Side-chain replacements in a minibinder against a CapF domain protein

The target is the capsular polysaccharide assembling protein CapF C-terminal domain-containing protein from Methanomicrobia.

Target sequence: MYPIHENETGSFQELARFDDVKFGQLSYLTIVPDCSRGNHYHKRKEEWFCCLHGKCEMELTDVRSNSSRSIIMDSSRREFVKVNPFESHMVTNLDSKITCELLIIISEEYDESDPDTFKPEEPVNL

Starting binder sequence: QNKIEKFKKYLNKGLEEFLKEIKEEEKKEEEEGLSEEEKREKKIKKLAPVAIKAYDQFREDMKKQ

Predicted starting complex, target first:
Amino acid sequence: MYPIHENETGSFQELARFDDVKFGQLSYLTIVPDCSRGNHYHKRKEEWFCCLHGKCEMELTDVRSNSSRSIIMDSSRREFVKVNPFESHMVTNLDSKITCELLIIISEEYDESDPDTFKPEEPVNL
Amino acid sequence: QNKIEKFKKYLNKGLEEFLKEIKEEEKKEEEEGLSEEEKREKKIKKLAPVAIKAYDQFREDMKKQ
Repeated sequence: MYPIHENETGSFQELARFDDVKFGQLSYLTIVPDCSRGNHYHKRKEEWFCCLHGKCEMELTDVRSNSSRSIIMDSSRREFVKVNPFESHMVTNLDSKITCELLIIISEEYDESDPDTFKPEEPVNL
Repeated sequence: QNKIEKFKKYLNKGLEEFLKEIKEEEKKEEEEGLSEEEKREKKIKKLAPVAIKAYDQFREDMKKQ
């Protein structure tokens, strides 16, 4: 059983891993009304986010260039948003009453010994 | 907690078929010489509807309770 990462802003849980076919994992993310989750980037992993319920906004910032883009994810459209390596991402629930629920496809399985997860507040000109 | 386990239950049924299809496609993809990126995109396109369908089935069942 994969651990659930839950706090006052929502939760994140792995749903499945695809060991047999060299394909990452599927995860489930919830964000409480008016809250945000994320604020990290990866050096290797690619991720695809889809809003399944509710409405949220993803803000992406490339930590190397400081270029930013913002995307509204509405569960009525069910479009997948790709997060590239080095893009720091923050997802904010835009609804004041409904917890938003998202599906995340990730190119690699979680590895506790090498999580490939970094905070954007450190200088990017390293 | 019970919600996530119910979602996983619907998901597992769809994933069995997804995995069978992907294993068969990998043999053909090696013969066609597809890049790793092309192979990844195909897997995502097949996985996405399976996961969405499972989620929607789970949500429908929750409404009946």

Every structure and binding effect described here is a computed prediction, not a measurement.

Trial 1. The reference, meaning the best design so far, is initially the starting binder. Its F7 rests on target L15 and Y28, and its I22 on target V21. True or false: with the replacements F7L and I22W, binding falls below the reference?

Prediction: True, far below, and no reliable pose emerges. Tryptophan may be too bulky beside target V21, though either replacement could be responsible.

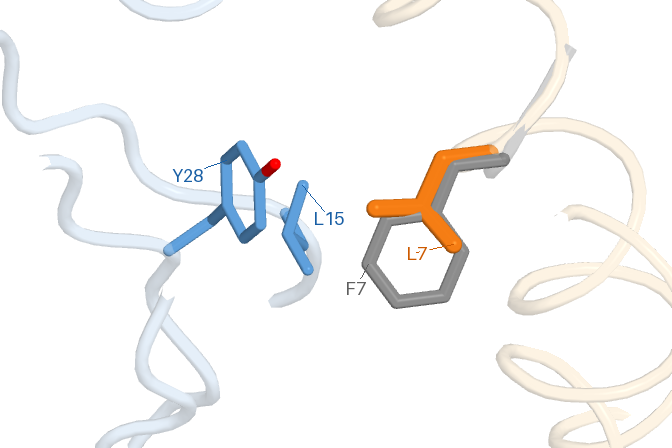
F7L overlaid on the reference pose near target L15 and Y28, with the old side chain gray, the new one orange and target residues blue. Only one of the repeated predictions is pictured each time, with dashes for its possible hydrogen bonds; the text follows the consensus of the predictions, so the two can differ.

Trial 2. Binder F18 meets target F18, while binder R40 touches target F23 and W48 and pairs with E46. Binder Y55 lies against target L52 and hydrogen-bonds to E101. Quick check on F18H, R40V and Y55E: gain, loss, or wash?

Prediction: A large loss, with no dependable pose. Removing a salt bridge and placing a negative charge near target E101 could both hurt.

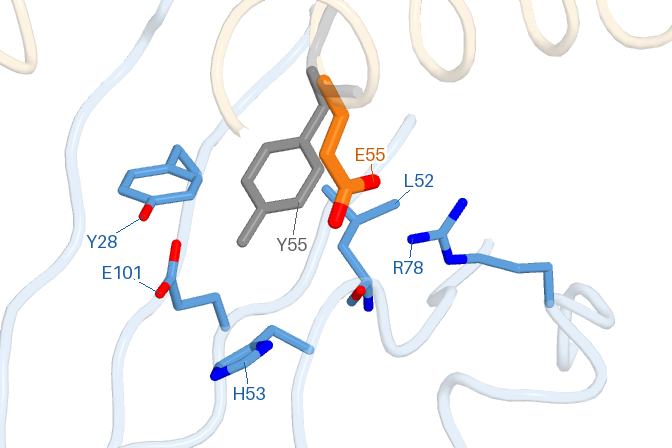
Y55E overlaid on the reference pose near target L52 and E101.

Trial 3. Binder E41 has no steady partner, and binder I52 leans on target R78. Should E41W with I52Q count as a gain of binding?

Prediction: No, binding drops sharply and the binder's placement is uncertain. Polar glutamine may suit the hydrocarbon stem of target R78 less well than isoleucine.

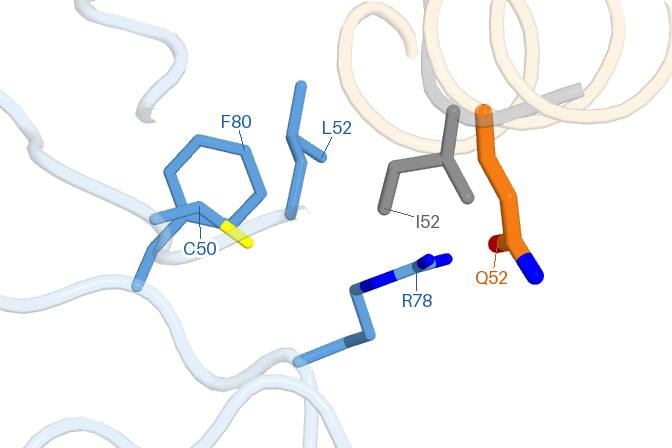
I52Q overlaid on the reference pose near target R78 and F80.

Trial 4. Binder E5 makes no lasting contact, while binder R40 and D56 form salt bridges with target E46 and R78, respectively. Do E5M, R40H and D56E leave binding unchanged?

Prediction: No, it falls a long way. Binder H40 touches target F23 and S107 but loses E46 and W48, a plausible cause. Binder E56 keeps its salt bridge, although binder I52 leaves target R78 and binder R59 loses its hydrogen bond to target H53.

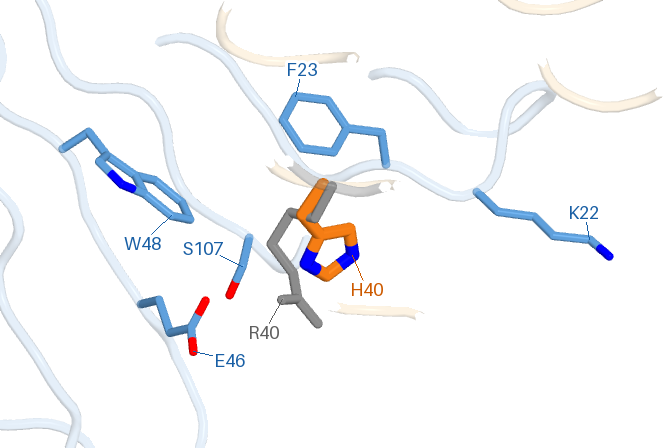
R40H beside target F23, E46, W48 and S107.

Trial 5. Binder I22 touches target V21, and binder Y55 hydrogen-bonds to target E101. True or false: I22Y with Y55F weakens binding?

Prediction: True, greatly, with no trustworthy pose. Phenylalanine lacks the hydroxyl for that bond, and the new tyrosine may crowd target V21.

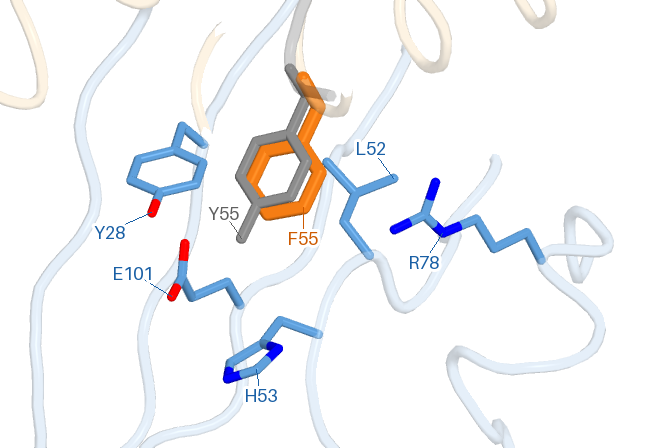
Y55F beside target L52 and E101.

Trial 6. Binder L11 sits against target L15 and L26, and binder A51 against target L103. Are L11R and A51S a gain, a loss, or a wash?

Prediction: A large loss, and the pose is unresolved. This leucine-rich surface probably offers charged or polar groups little in return for shedding water.

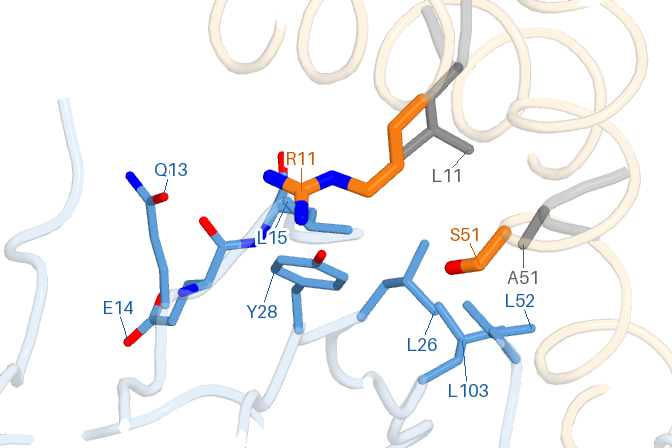
A51S and L11R overlaid on the reference pose near target L15, L26 and L103.

Trial 7. Binder E5 lacks a steady contact, binder F7 touches target L15 and Y28, and binder A48 touches target F80. Do E5F, F7L and A48M make a gain-of-binding variant?

Prediction: No, binding is about the same, and the reference stays. Binder L7 keeps both partners and M48 adds target W48, but binder A51 and I52 lose their packing. Tolerance of F7L here points toward I22W as the problem in trial 1.

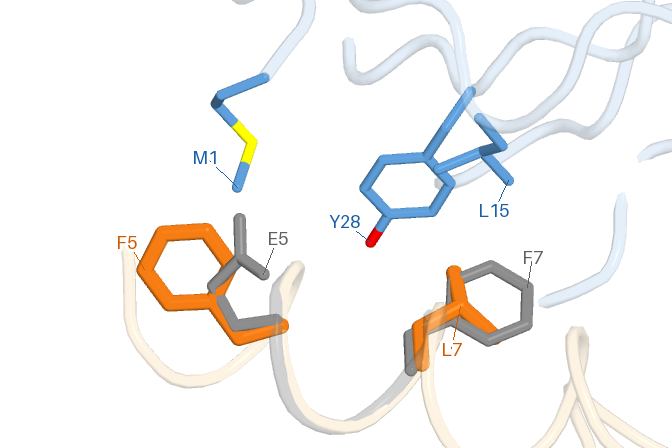
F7L and E5F beside target M1, L15 and Y28.

Trial 8. Binder F7 covers target L15 and Y28, while binder R59 hydrogen-bonds to target H53 and pairs with E101. Is binding unchanged by F7H and R59N?

Prediction: No, it falls steeply, leaving no reliable pose. Histidine may be too polar for its patch, and short, neutral asparagine cannot supply the salt bridge.

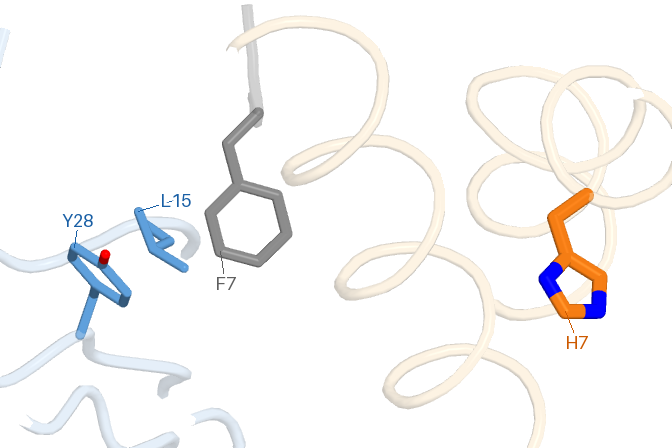
F7H overlaid on the reference pose near target L15 and Y28.

Trial 9. Binder I4 touches target Q13 and Y28, binder L15 meets target F18, and binder Y55 meets target L52 and E101. True or false: I4F, L15V and Y55K reduce binding?

Prediction: True, by a wide margin, with placement uncertain. Lysine could complement target E101 but probably cannot replace the ring's packing; the other replacements may also contribute.

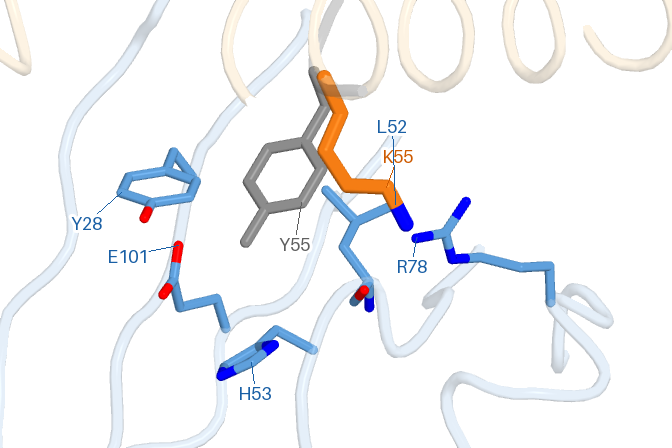
Y55K overlaid on the reference pose near target L52 and E101.

Trial 10. Binder I4 lies on target Q13 and Y28, while binder L11 and A51 cover target leucines 15, 26 and 103. Quick check on I4E, L11R and A51L: gain, loss, or wash?

Prediction: A large loss, without a dependable pose. Charges at packing positions and extra bulk at binder position 51 are both plausible causes.

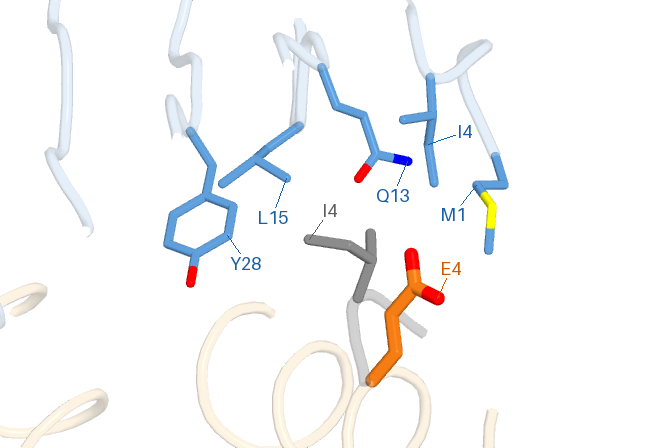
I4E beside target Q13 and Y28.

Trial 11. Binder I4 contacts target Q13 and Y28, binder E26 only grazes target V21, and binder I44 nestles among target F23, W48 and I105. Should I4V, E26M and I44V count as a gain of binding?

Prediction: Yes, binding improves, and this becomes the reference. Both valines keep their partners, while binder M26 settles onto target V21. Binder L19 adds target F18, and binder E37 pairs with target K82, though near the like-charged target E46. Binder R40 loses target W48, and binder R59 its hydrogen bond to target H53. Better nonpolar coverage of target V21 may help, but no replacement is tested alone.

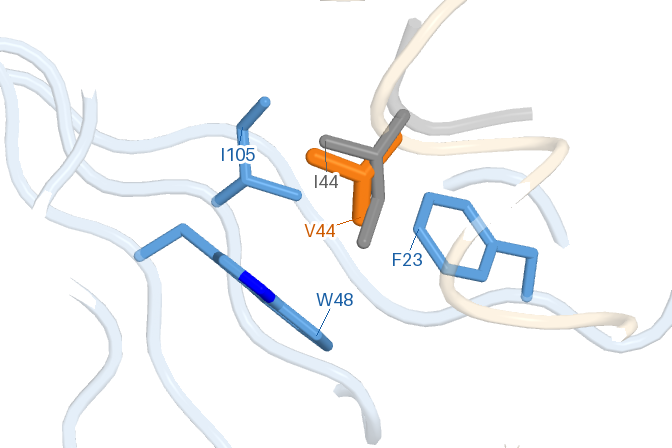
I44V beside target F23, W48 and I105.

Trial 12. Binder F7 touches target L15 and Y28, and binder L11 touches target L15 and L26. Do F7M and L11M leave binding unchanged?

Prediction: Yes, roughly, so neither is kept. Binder M7 holds both partners, while M11 holds only target L26. Flexible, nonpolar methionine seems an adequate substitute on this patch.

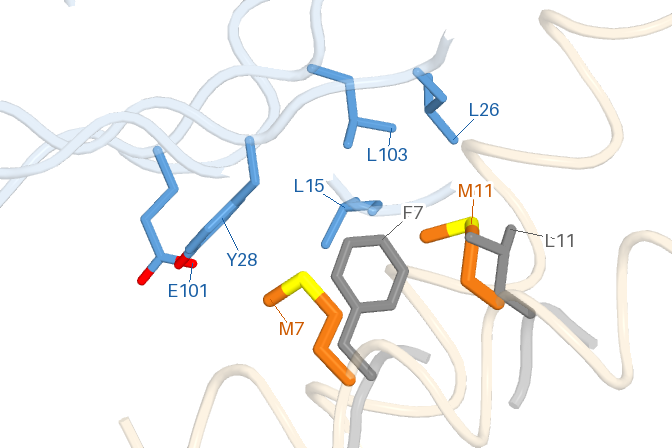
F7M and L11M beside target L15, L26 and Y28.

Trial 13. Binder L19 contacts target F18 and V21, while binder K42 has no steady partner. True or false: with L19V and K42R, the binder no longer binds as well as the reference?

Prediction: False, it binds better and becomes the reference. Binder V19 keeps only target F18, binder R42 still has no partner, and binder R59 regains its hydrogen bond to target H53. Contacts at the replaced positions do not explain the gain.

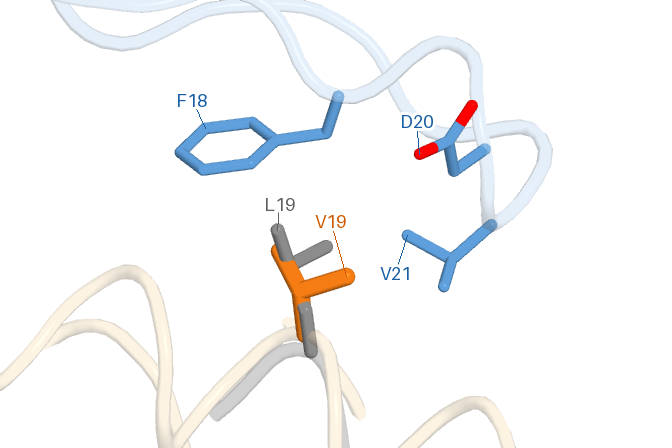
L19V beside target F18, D20 and V21.

Trial 14. Binder K8 lies along target L15, while binder E41 now touches target W48 and pairs with K82. Are K8M and E41D a gain, a loss, or a wash?

Prediction: A wash, and the reference stays. Binder M8 keeps target L15, and the shorter D41 keeps only the salt bridge. Binder V4 gains target M1, perhaps offsetting packing lost by binder F7 and L11.

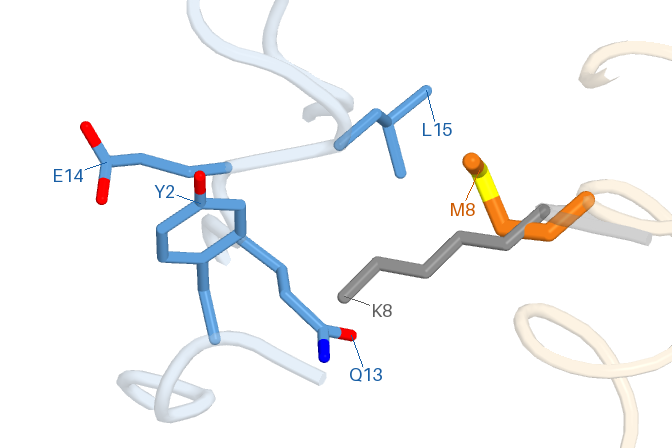
K8M beside target E14 and L15.

Trial 15. Binder K8 touches target L15, binder A48 touches target F80, and binder D61 makes no lasting contact. Do K8I, A48G and D61E make a gain-of-binding variant?

Prediction: No, binding weakens. Binder I8 keeps its partner, but G48 merely brushes target F80, L103 and I105, and the pose shifts. Glycine removes a packing methyl group and may loosen the second helix.

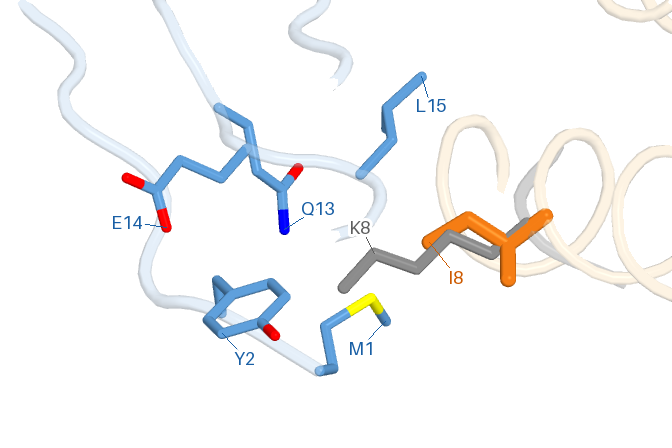
K8I beside target Q13, E14 and L15.

Trial 16. Binder V4 contacts target Q13 and Y28, binder E41 contacts target W48 and K82, and binder I52 contacts target R78. Is binding unchanged by V4L, E41Y and I52K?

Prediction: No, it drops sharply. Binder L4 adds target I4, but binder Y41 has no steady contact. Binder K52 touches target F80 and hydrogen-bonds to the backbone of R78. The lost salt bridge and a positive charge near that arginine may outweigh the additions.

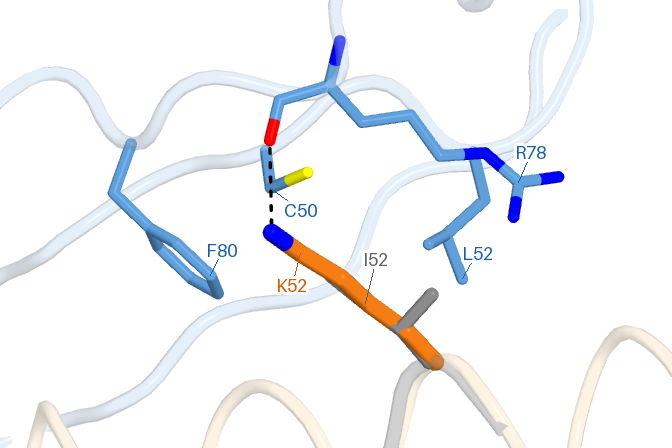
I52K beside target R78 and F80.

Trial 17. Binder F7 meets target L15 and Y28, binder I52 meets target R78, and binder R59 engages target H53 and E101. True or false: F7L, I52G and R59E weaken binding?

Prediction: True, greatly. Binder L7 keeps only target Y28, and G52 hardly reaches target R78. Binder E59 still hydrogen-bonds to target H53 but loses the salt bridge. Charge reversal near target E101 and reduced packing probably both matter.

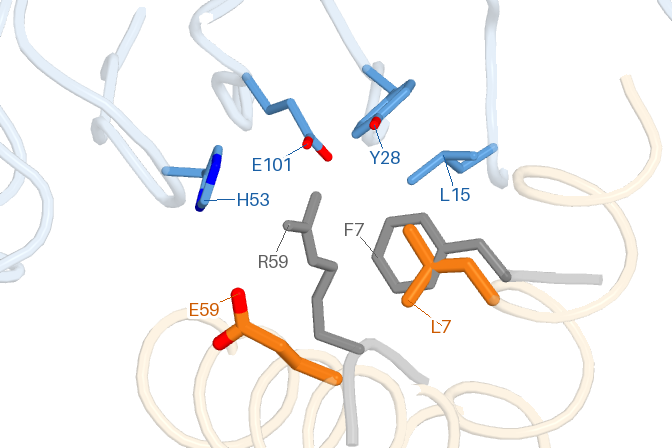
F7L and R59E beside target L15, Y28, H53 and E101.

Trial 18. Binder L15 touches target F18, binder L47 touches target F18 and I105, and binder R59 engages target H53 and E101. Quick check on L15M, L47V and R59Y: gain, loss, or wash?

Prediction: A loss. Binder M15 and V47 reach target L26 as binder L11 and A51 leave it, and V47 also adds target F23. Binder Y59 rests on target H53 without the hydrogen bond or salt bridge, which may explain the decline.

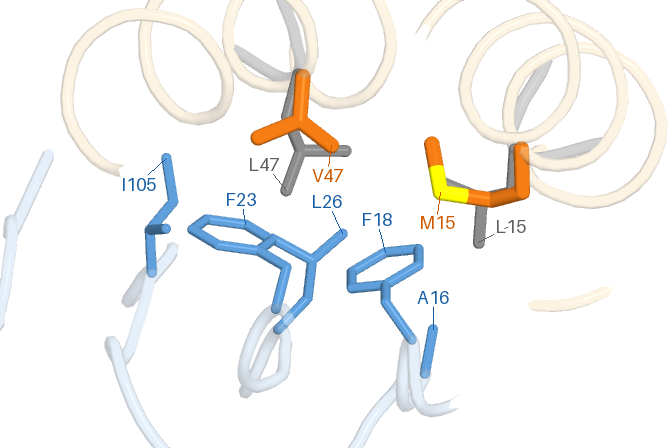
L47V and L15M beside target F18, F23, L26 and I105.

Trial 19. Binder A51 faces target L26 and L103, binder I52 touches target R78, and binder Y55 engages target L52 and E101. Should A51I, I52A and Y55F count as a gain of binding?

Prediction: No, binding falls steeply and no reliable pose remains. Crowding at binder position 51, reduced packing at 52 and the missing hydroxyl at 55 could each contribute.

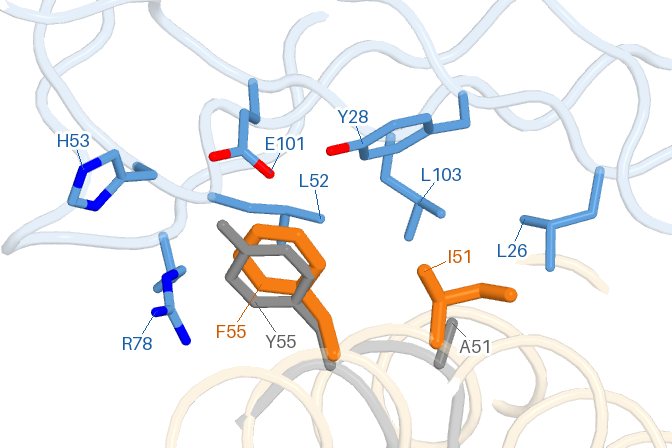
Y55F and A51I overlaid on the reference pose near target L26, L52, E101 and L103.

The best design overall comes from trial 13. It carries I4V, L19V, E26M, K42R and I44V, has a confidently modelled interface, and is predicted to bind far better than the start.

Final binder sequence: QNKVEKFKKYLNKGLEEFVKEIKEEMKKEEEEGLSEEEKRERKVKKLAPVAIKAYDQFREDMKKQ

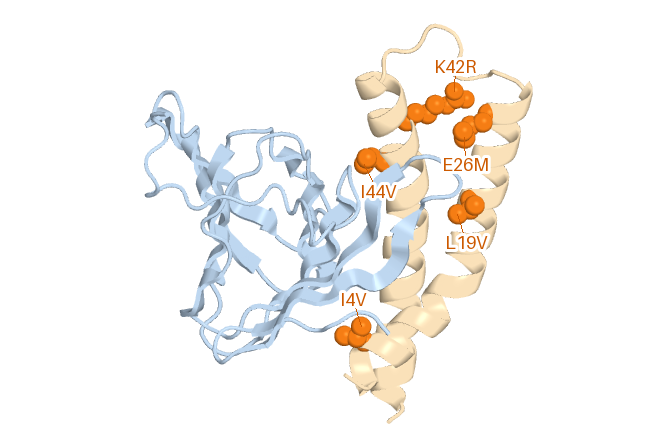
The final complex, with the target pale blue, the binder pale orange and side chains that differ from the start as orange spheres.

On the binder's first helix, the predictions favor nonpolar side chains at positions 4, 7 and 11, against target L15, L26 and Y28, and at 15, 18, 19, 22 and 26, around target F18 and V21. Moderate size seems sufficient: valine serves at 4 and 19 and methionine at 26, while leucine or methionine is tolerated at 7 and methionine at 11.

On the second helix, they favor V44, L47, A48 and A51 over the target's nonpolar strand residues, with I52 against target R78. Binder Y55 offers both a ring for target L52 and a hydroxyl for target E101. Complementary charges surround this packing: binder K23, R40, E41, D56 and R59 pair with target D20, E46, K82, R78 and E101, respectively.

Because replacements come in groups, warnings about single positions are inferences. The predictions favor keeping binder R40, A51, I52, Y55 and R59, and avoiding charges at 4 and 11, histidine at 7 and 18, large aromatic rings at 22, and glycine at 48 and 52.